# Side-chain changes in a minibinder for a ribosomal subunit interface protein

The target is the ribosomal subunit interface protein from Burkholderiales.

Target sequence: MHIEVHTTHQITSQESLKAEVAGMVEHTLKRFAEQVSGVAVHLDDENGAKGGVDDIRCTIEARVIGQQVLAVTEHAASVAQAAQGAAAKLSRSLDSALGRQLAKQRSAPGLGELSATLD

Starting binder sequence: SEAREREIDELEDMAENLKTVREIIGEYMKRNREEPSPALEAEIKDLISIYNSQRAEFMERLRAL

Predicted complex (target, then binder):
């Protein structure tokens, strides 16, 4: 699974911050690695002019096998909180999409049928 | 029914997803206007194609509801 992290100029682009975010997102999404080919994370500080709360926006888009894109947005007070919240939202969306895929696999002969007989 | 309620919930999730993907396409188009890139242009075209396909599925399922 390839993960890219993009920040706007309003967020200081430290390689350690990008690596931390990529690691967090990869950890949360690792179990979907066979269904997700690419992930893009976008971090933005929307509140540069205002100085308010919950102004970090994290948008994550995931390329799913079968020509689907799942995307989520989360706002939070910090990069870590926004990234973790967005990753959790995306994980739930992937669970839903996987549920539909697994139902289709159970309807066709194959690995699902073999797996049931082995266990 | 629970099946109908589940379909409505899924359609709401699909609509939210379509909205977010459309916003990403807009941001990529803005970035490409500021710093033109053939790679970004190809990405935009690919996302638009995927968006249109997902929107068509959404409309079909909404119609069947």

All structures and effects on binding described here are computed, so they are plausible estimates rather than measurements.

## 1. E10A/R31L

The mutant E10A/R31L ranks lower than the starting design, which is retained. In the binder's first helix, Glu10 only grazes target Arg100, as Arg31 does target His42. With both charged side chains made nonpolar, the model cannot place the binder reliably. Such faint contacts do not explain the loss.

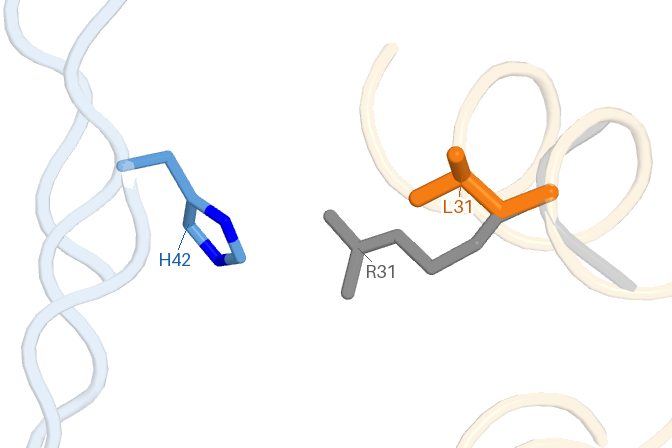
R31L near target His42, overlaid on the earlier pose, with the old side chain gray, the new one orange and the target residue blue. Dashes in these pictures mark polar contacts in a single prediction; the text follows the consensus of the predictions, so the two can differ.

## 2. N17I/E43D/L47K

N17I/E43D/L47K is predicted to weaken binding greatly and is set aside. Binder Asn17 hydrogen-bonds to the backbone of target Val69 and Ala71 and rests against Leu70, all in one strand. An isoleucine side chain cannot make those bonds. L47K also puts a charge where leucine meets target Val69, and E43D shortens the salt-bridge partner of target Arg63. No dependable complex emerges, and any of the three could be responsible.

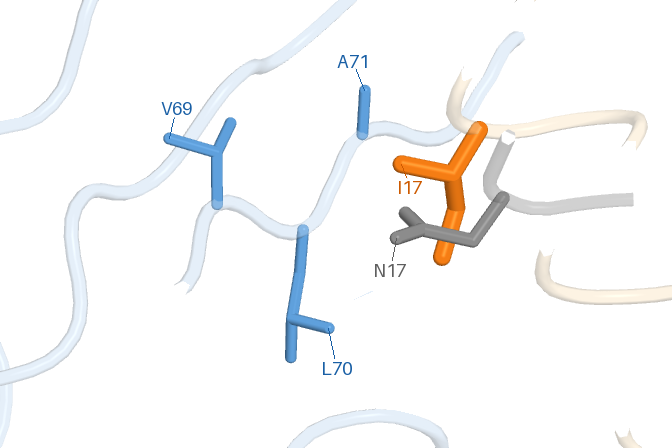
N17I beside target Val69, Leu70 and Ala71.

## 3. E43W

E43W is strongly disfavored by the calculation, so the starting design stays. Glu43, in the binder's second helix, pairs with target Arg63 but lies near the like charge of target Glu61. Tryptophan removes both attraction and repulsion, and leaves the binder's position uncertain. Its large double ring may fit poorly here.

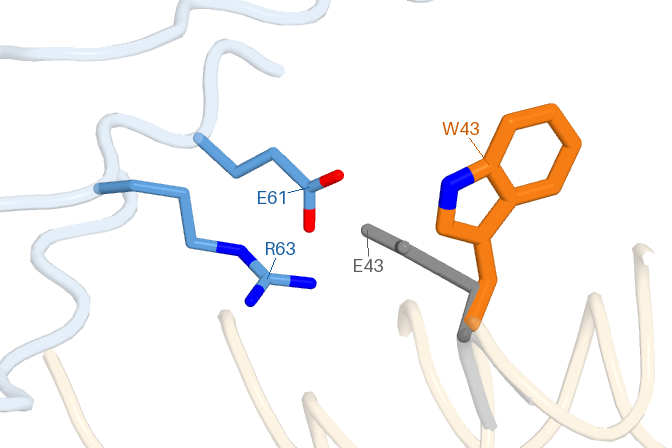
E43W overlaid on the earlier pose, with target Glu61 and Arg63.

## 4. I24K

I24K ranks far below the starting design and is dropped. Binder Ile24 sits against target Thr59 and Glu61. Lysine might seem a natural partner for that glutamate, yet the model finds no convincing arrangement. The site probably prefers a compact nonpolar group to a long chain whose charge is costly to bury.

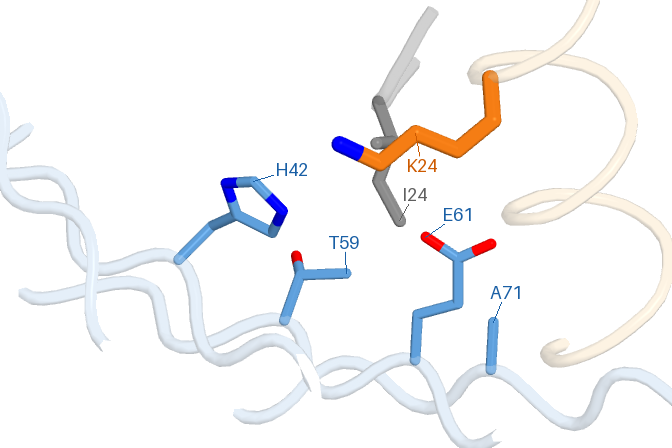
I24K among target His42, Thr59, Glu61 and Ala71.

## 5. N17D

N17D underperforms the starting design badly in silico and is not kept. Aspartate has nearly the shape of binder Asn17 but lacks its amide NH2, so it cannot donate a hydrogen bond to the target backbone at Val69 or Ala71. The binder no longer has a well-defined placement, which suggests that this strand needs the neutral amide as well as its shape.

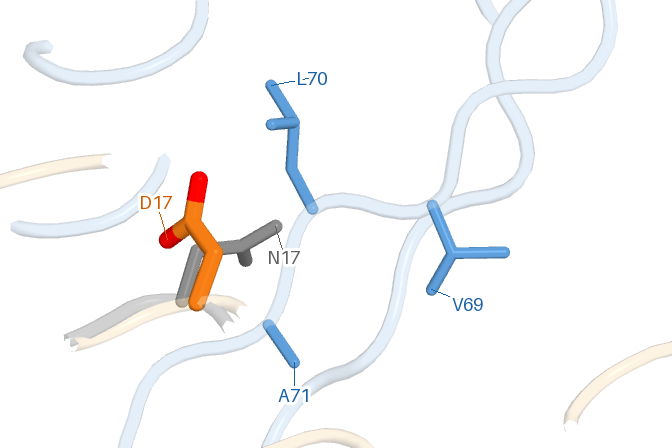
N17D overlaid on the earlier pose, next to target Val69, Leu70 and Ala71.

## 6. E43Y

E43Y is predicted to strengthen binding and gives the best design so far. The binder gives up the salt bridge from Glu43 to target Arg63, while Tyr43 lies against target Glu61 and Arg63 and hydrogen-bonds to Glu61. A likely repulsion thus becomes a favorable contact. Since tryptophan also removes the charge, the gain probably depends on tyrosine's smaller ring or its hydroxyl.

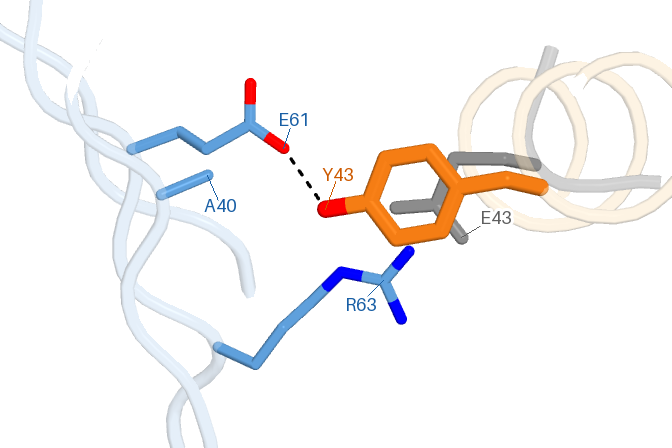
E43Y with target Ala40, Glu61 and Arg63.

## 7. A3Q/Q54G

With A3Q/Q54G, the binder ranks much lower than the best design so far, and neither change is kept. Binder Ala3 has no lasting contact with the target, whereas Gln54 hydrogen-bonds to the backbone of target Val69. Glycine removes that side chain and tends to loosen helices. Q54G is therefore the likelier reason that no reliable complex is found, though it is not tested alone.

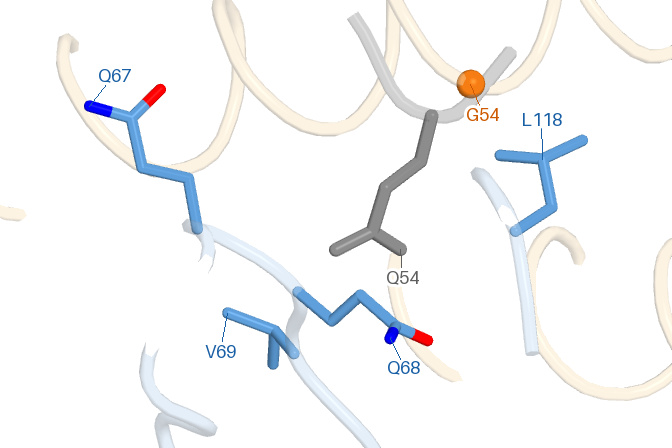
Q54G near target Gln67, Gln68 and Val69.

## 8. E10I/E27M

E10I/E27M outperforms the best design so far in silico, and both changes join E43Y. Going into this comparison, binder Glu10 lies against target Arg100 and forms a salt bridge with it; Ile10 keeps the packing without the charge. Binder Glu27 only skims target Arg57, while Met27 settles against target His42. Nonpolar contact with these polar side chains seems useful, but the two contributions cannot be separated.

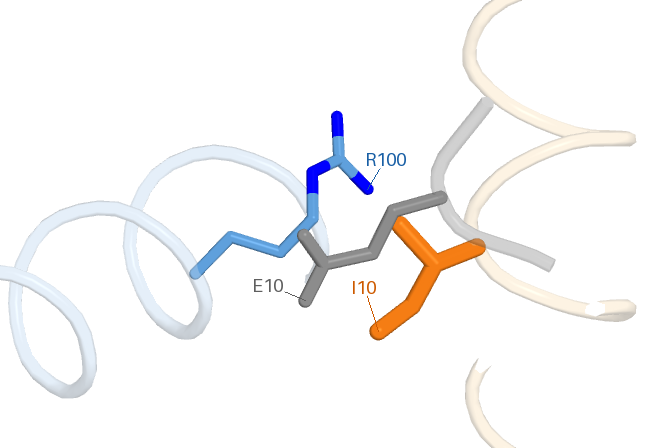
E10I beside target Arg100.

## 9. T20R/I24V/L47M

The calculation favors T20R/I24V/L47M, and this mutant becomes the best design so far. Binder Thr20 contacts target Ala71 and Val72, whereas the longer Arg20 lies across Ala71 and Thr73. Binder Val24 stays against target Glu61 but loses Thr59. Binder Met47 trades leucine's packing on target Val69 for light contact with Glu61, Arg63 and Val69.

Elsewhere, binder Val21 gains packing against target Val69, and binder Glu57 forms a salt bridge with target Lys104. The benefit may come from a small resettling of the interface, and no single change can be credited.

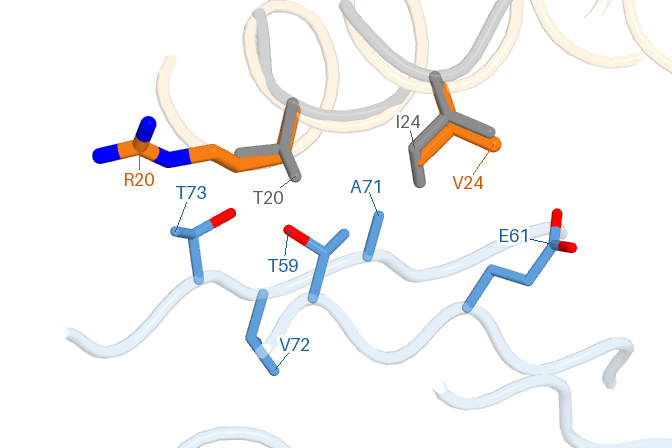
T20R and I24V with target Thr59, Glu61, Ala71, Val72 and Thr73.

## 10. D46W/I50E/Q54I

D46W/I50E/Q54I is much less likely to bind, by the model, and is discarded. Binder Trp46 leans on target Arg63 but cannot reproduce the salt bridge of Asp46. Binder Ile50 fits against target Gln68 and Val69, which Glu50 merely brushes. Binder Ile54 loses glutamine's hydrogen bond to the target Val69 backbone. Each of these losses along the second helix could contribute.

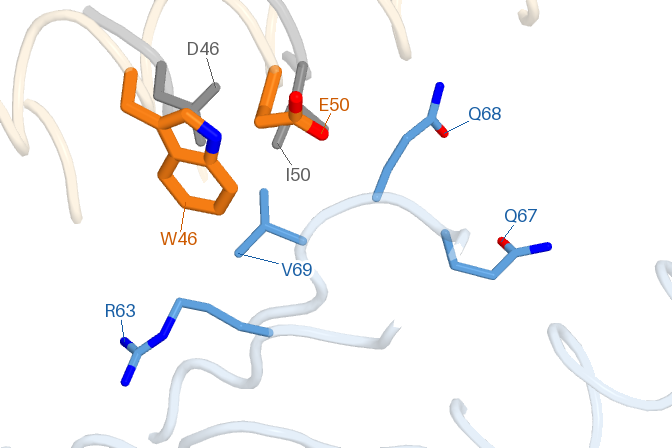
I50E and D46W with target Arg63, Gln67, Gln68 and Val69.

## 11. M14L/Y28A

M14L/Y28A is predicted to weaken binding sharply, leaving the best design so far unchanged. Binder position 14 has only marginal contact with target Arg100 as either methionine or leucine. Binder Tyr28, however, both packs against and hydrogen-bonds to target His42 and Glu61, and alanine reaches neither. That is the probable cause, although the salt bridge from binder Glu57 to target Lys104 also disappears. New contacts, including a salt bridge from binder Asp13 to target Arg100, do not compensate.

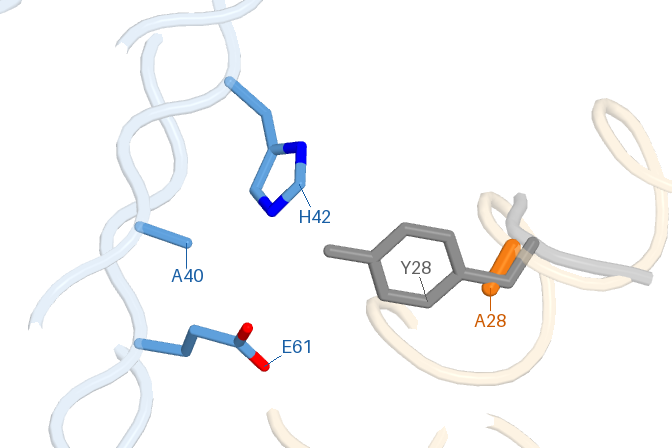
Y28A near target Ala40, His42 and Glu61.

## 12. D13I/V21F/M47Y

D13I/V21F/M47Y ranks far lower and is not carried forward. Isoleucine cannot keep the hydrogen bond from binder Asp13 to target Ser96. Binder Val21 nestles against target Val69 and Leu70, and binder Met47 also borders that valine, so two aromatic rings may overcrowd the patch. This remains a guess, because the mutant yields no trustworthy complex.

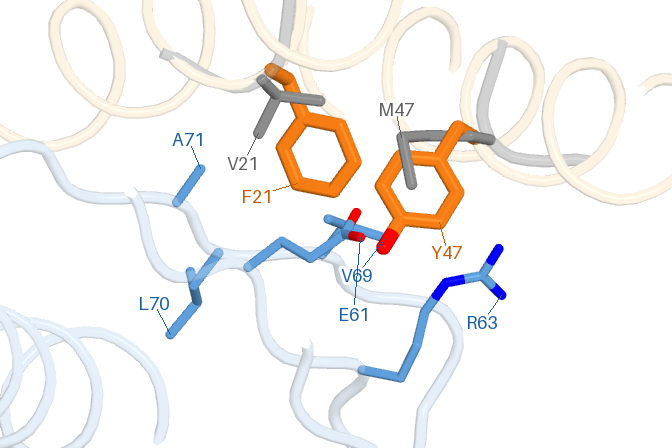
V21F and M47Y overlaid on the earlier pose, with target Glu61, Arg63, Val69, Leu70 and Ala71.

## 13. V21M/Y43E

V21M/Y43E underperforms in silico, so the binder keeps Val21 and Tyr43. Its Met21 retains contact with target Val69 but loses Leu70. Binder Glu43 restores a salt bridge to target Arg63 in place of tyrosine's packing. Gains elsewhere, such as a hydrogen bond from binder Arg31 to target His42, are not enough. The result agrees with the earlier preference for tyrosine, though V21M may share the blame.

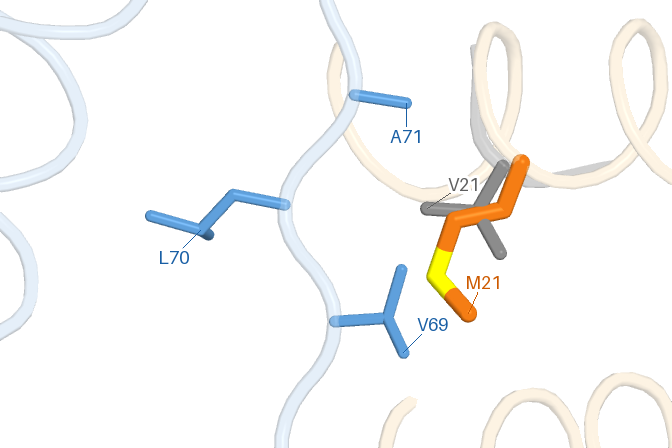
V21M beside target Val69, Leu70 and Ala71.

## 14. D13V/V24Q/I50V

The calculation heavily disfavors D13V/V24Q/I50V, and all three changes are dropped. D13V removes the binder's hydrogen-bond partner for target Ser96, V24Q puts a longer polar group where valine meets target Glu61, and I50V trims the side chain covering target Gln68 and Val69. The model cannot settle on a binding position, and the cause is unresolved.

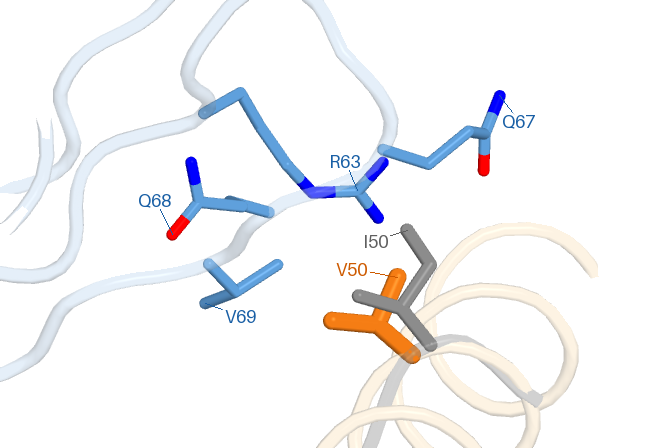
I50V overlaid on the earlier pose, with target Arg63, Gln67, Gln68 and Val69.

## 15. I50S/Q54A/R61D

I50S/Q54A/R61D ranks far below the best design so far and is rejected. Binder Ser50 makes only glancing contacts where isoleucine covers target Gln68 and Val69. Binder Ala54 touches target Gln68 but gives up the hydrogen bond to the Val69 backbone. Binder position 61 has no consistent target contact before or after, so the other two changes are the likelier causes.

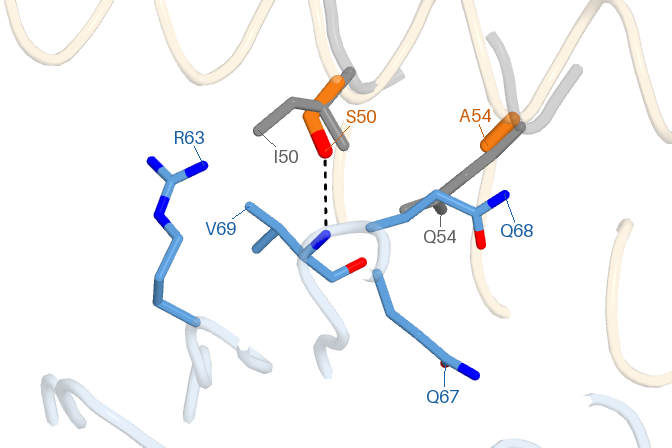
I50S and Q54A with target Arg63, Gln67, Gln68 and Val69.

## 16. I50E

I50E alone makes the design less likely to bind, by the model, and is not adopted. Binder Glu50 still meets target Val69 but loses isoleucine's packing against Gln68, suggesting that a branched nonpolar group covers this surface better. The penalty is smaller than for D46W/I50E/Q54I, so one or both of the other changes probably add to that mutant's loss.

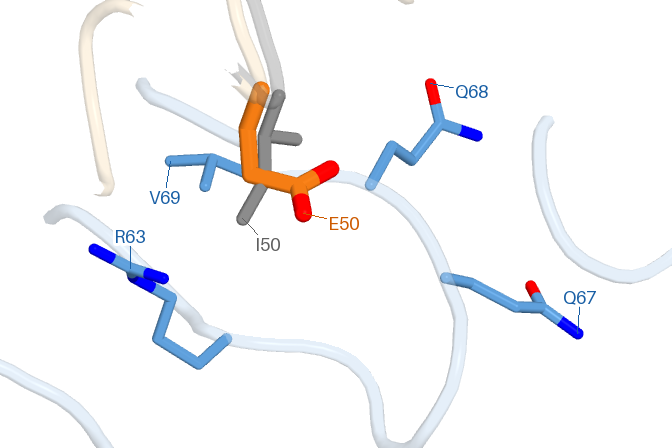
I50E near target Arg63, Gln67, Gln68 and Val69.

## What this target wants from a binder

The best design overall is mutant 9, which carries E10I/T20R/I24V/E27M/E43Y/L47M. It ranks far above the start, and its interface is predicted with confidence.

Final binder sequence: SEAREREIDILEDMAENLKRVREVIGMYMKRNREEPSPALEAYIKDMISIYNSQRAEFMERLRAL

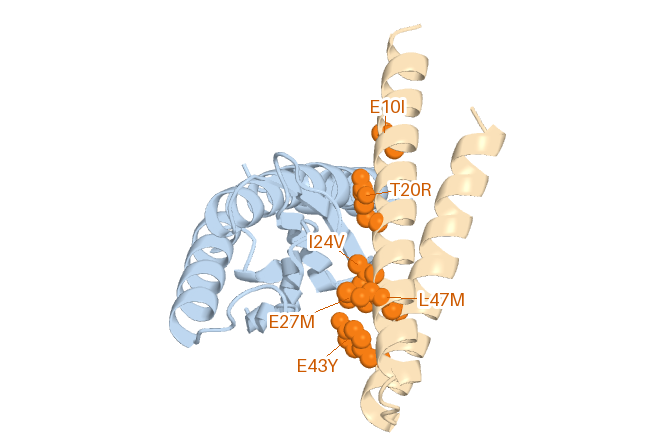
The final complex, with the target pale blue, the binder pale orange and side chains that differ from the start as orange spheres.

Along the target strand from Gln68 to Ala71, the predictions favor neutral amides at binder positions 17 and 54 to hydrogen-bond with the backbone, supported by branched nonpolar side chains at 21 and 50. Over target His42, Glu61 and Arg63, they favor tyrosines at binder positions 28 and 43 and a compact nonpolar residue at 24. Single changes support the preferences at 17, 24, 43 and 50; the rest are inferred from combined changes.

Around this core, the favored binder packs Ile10, Arg20 and Met27 against the target. Its Asp46 and Glu57 pair with target Arg63 and Lys104, and its Asp13 hydrogen-bonds to target Ser96.

The predictions argue against aspartate at binder position 17, lysine at 24, tryptophan at 43 and glutamate at 50. With less certainty, they also disfavor cutting back the binder's Tyr28 or Gln54 and crowding target Val69 with aromatic rings.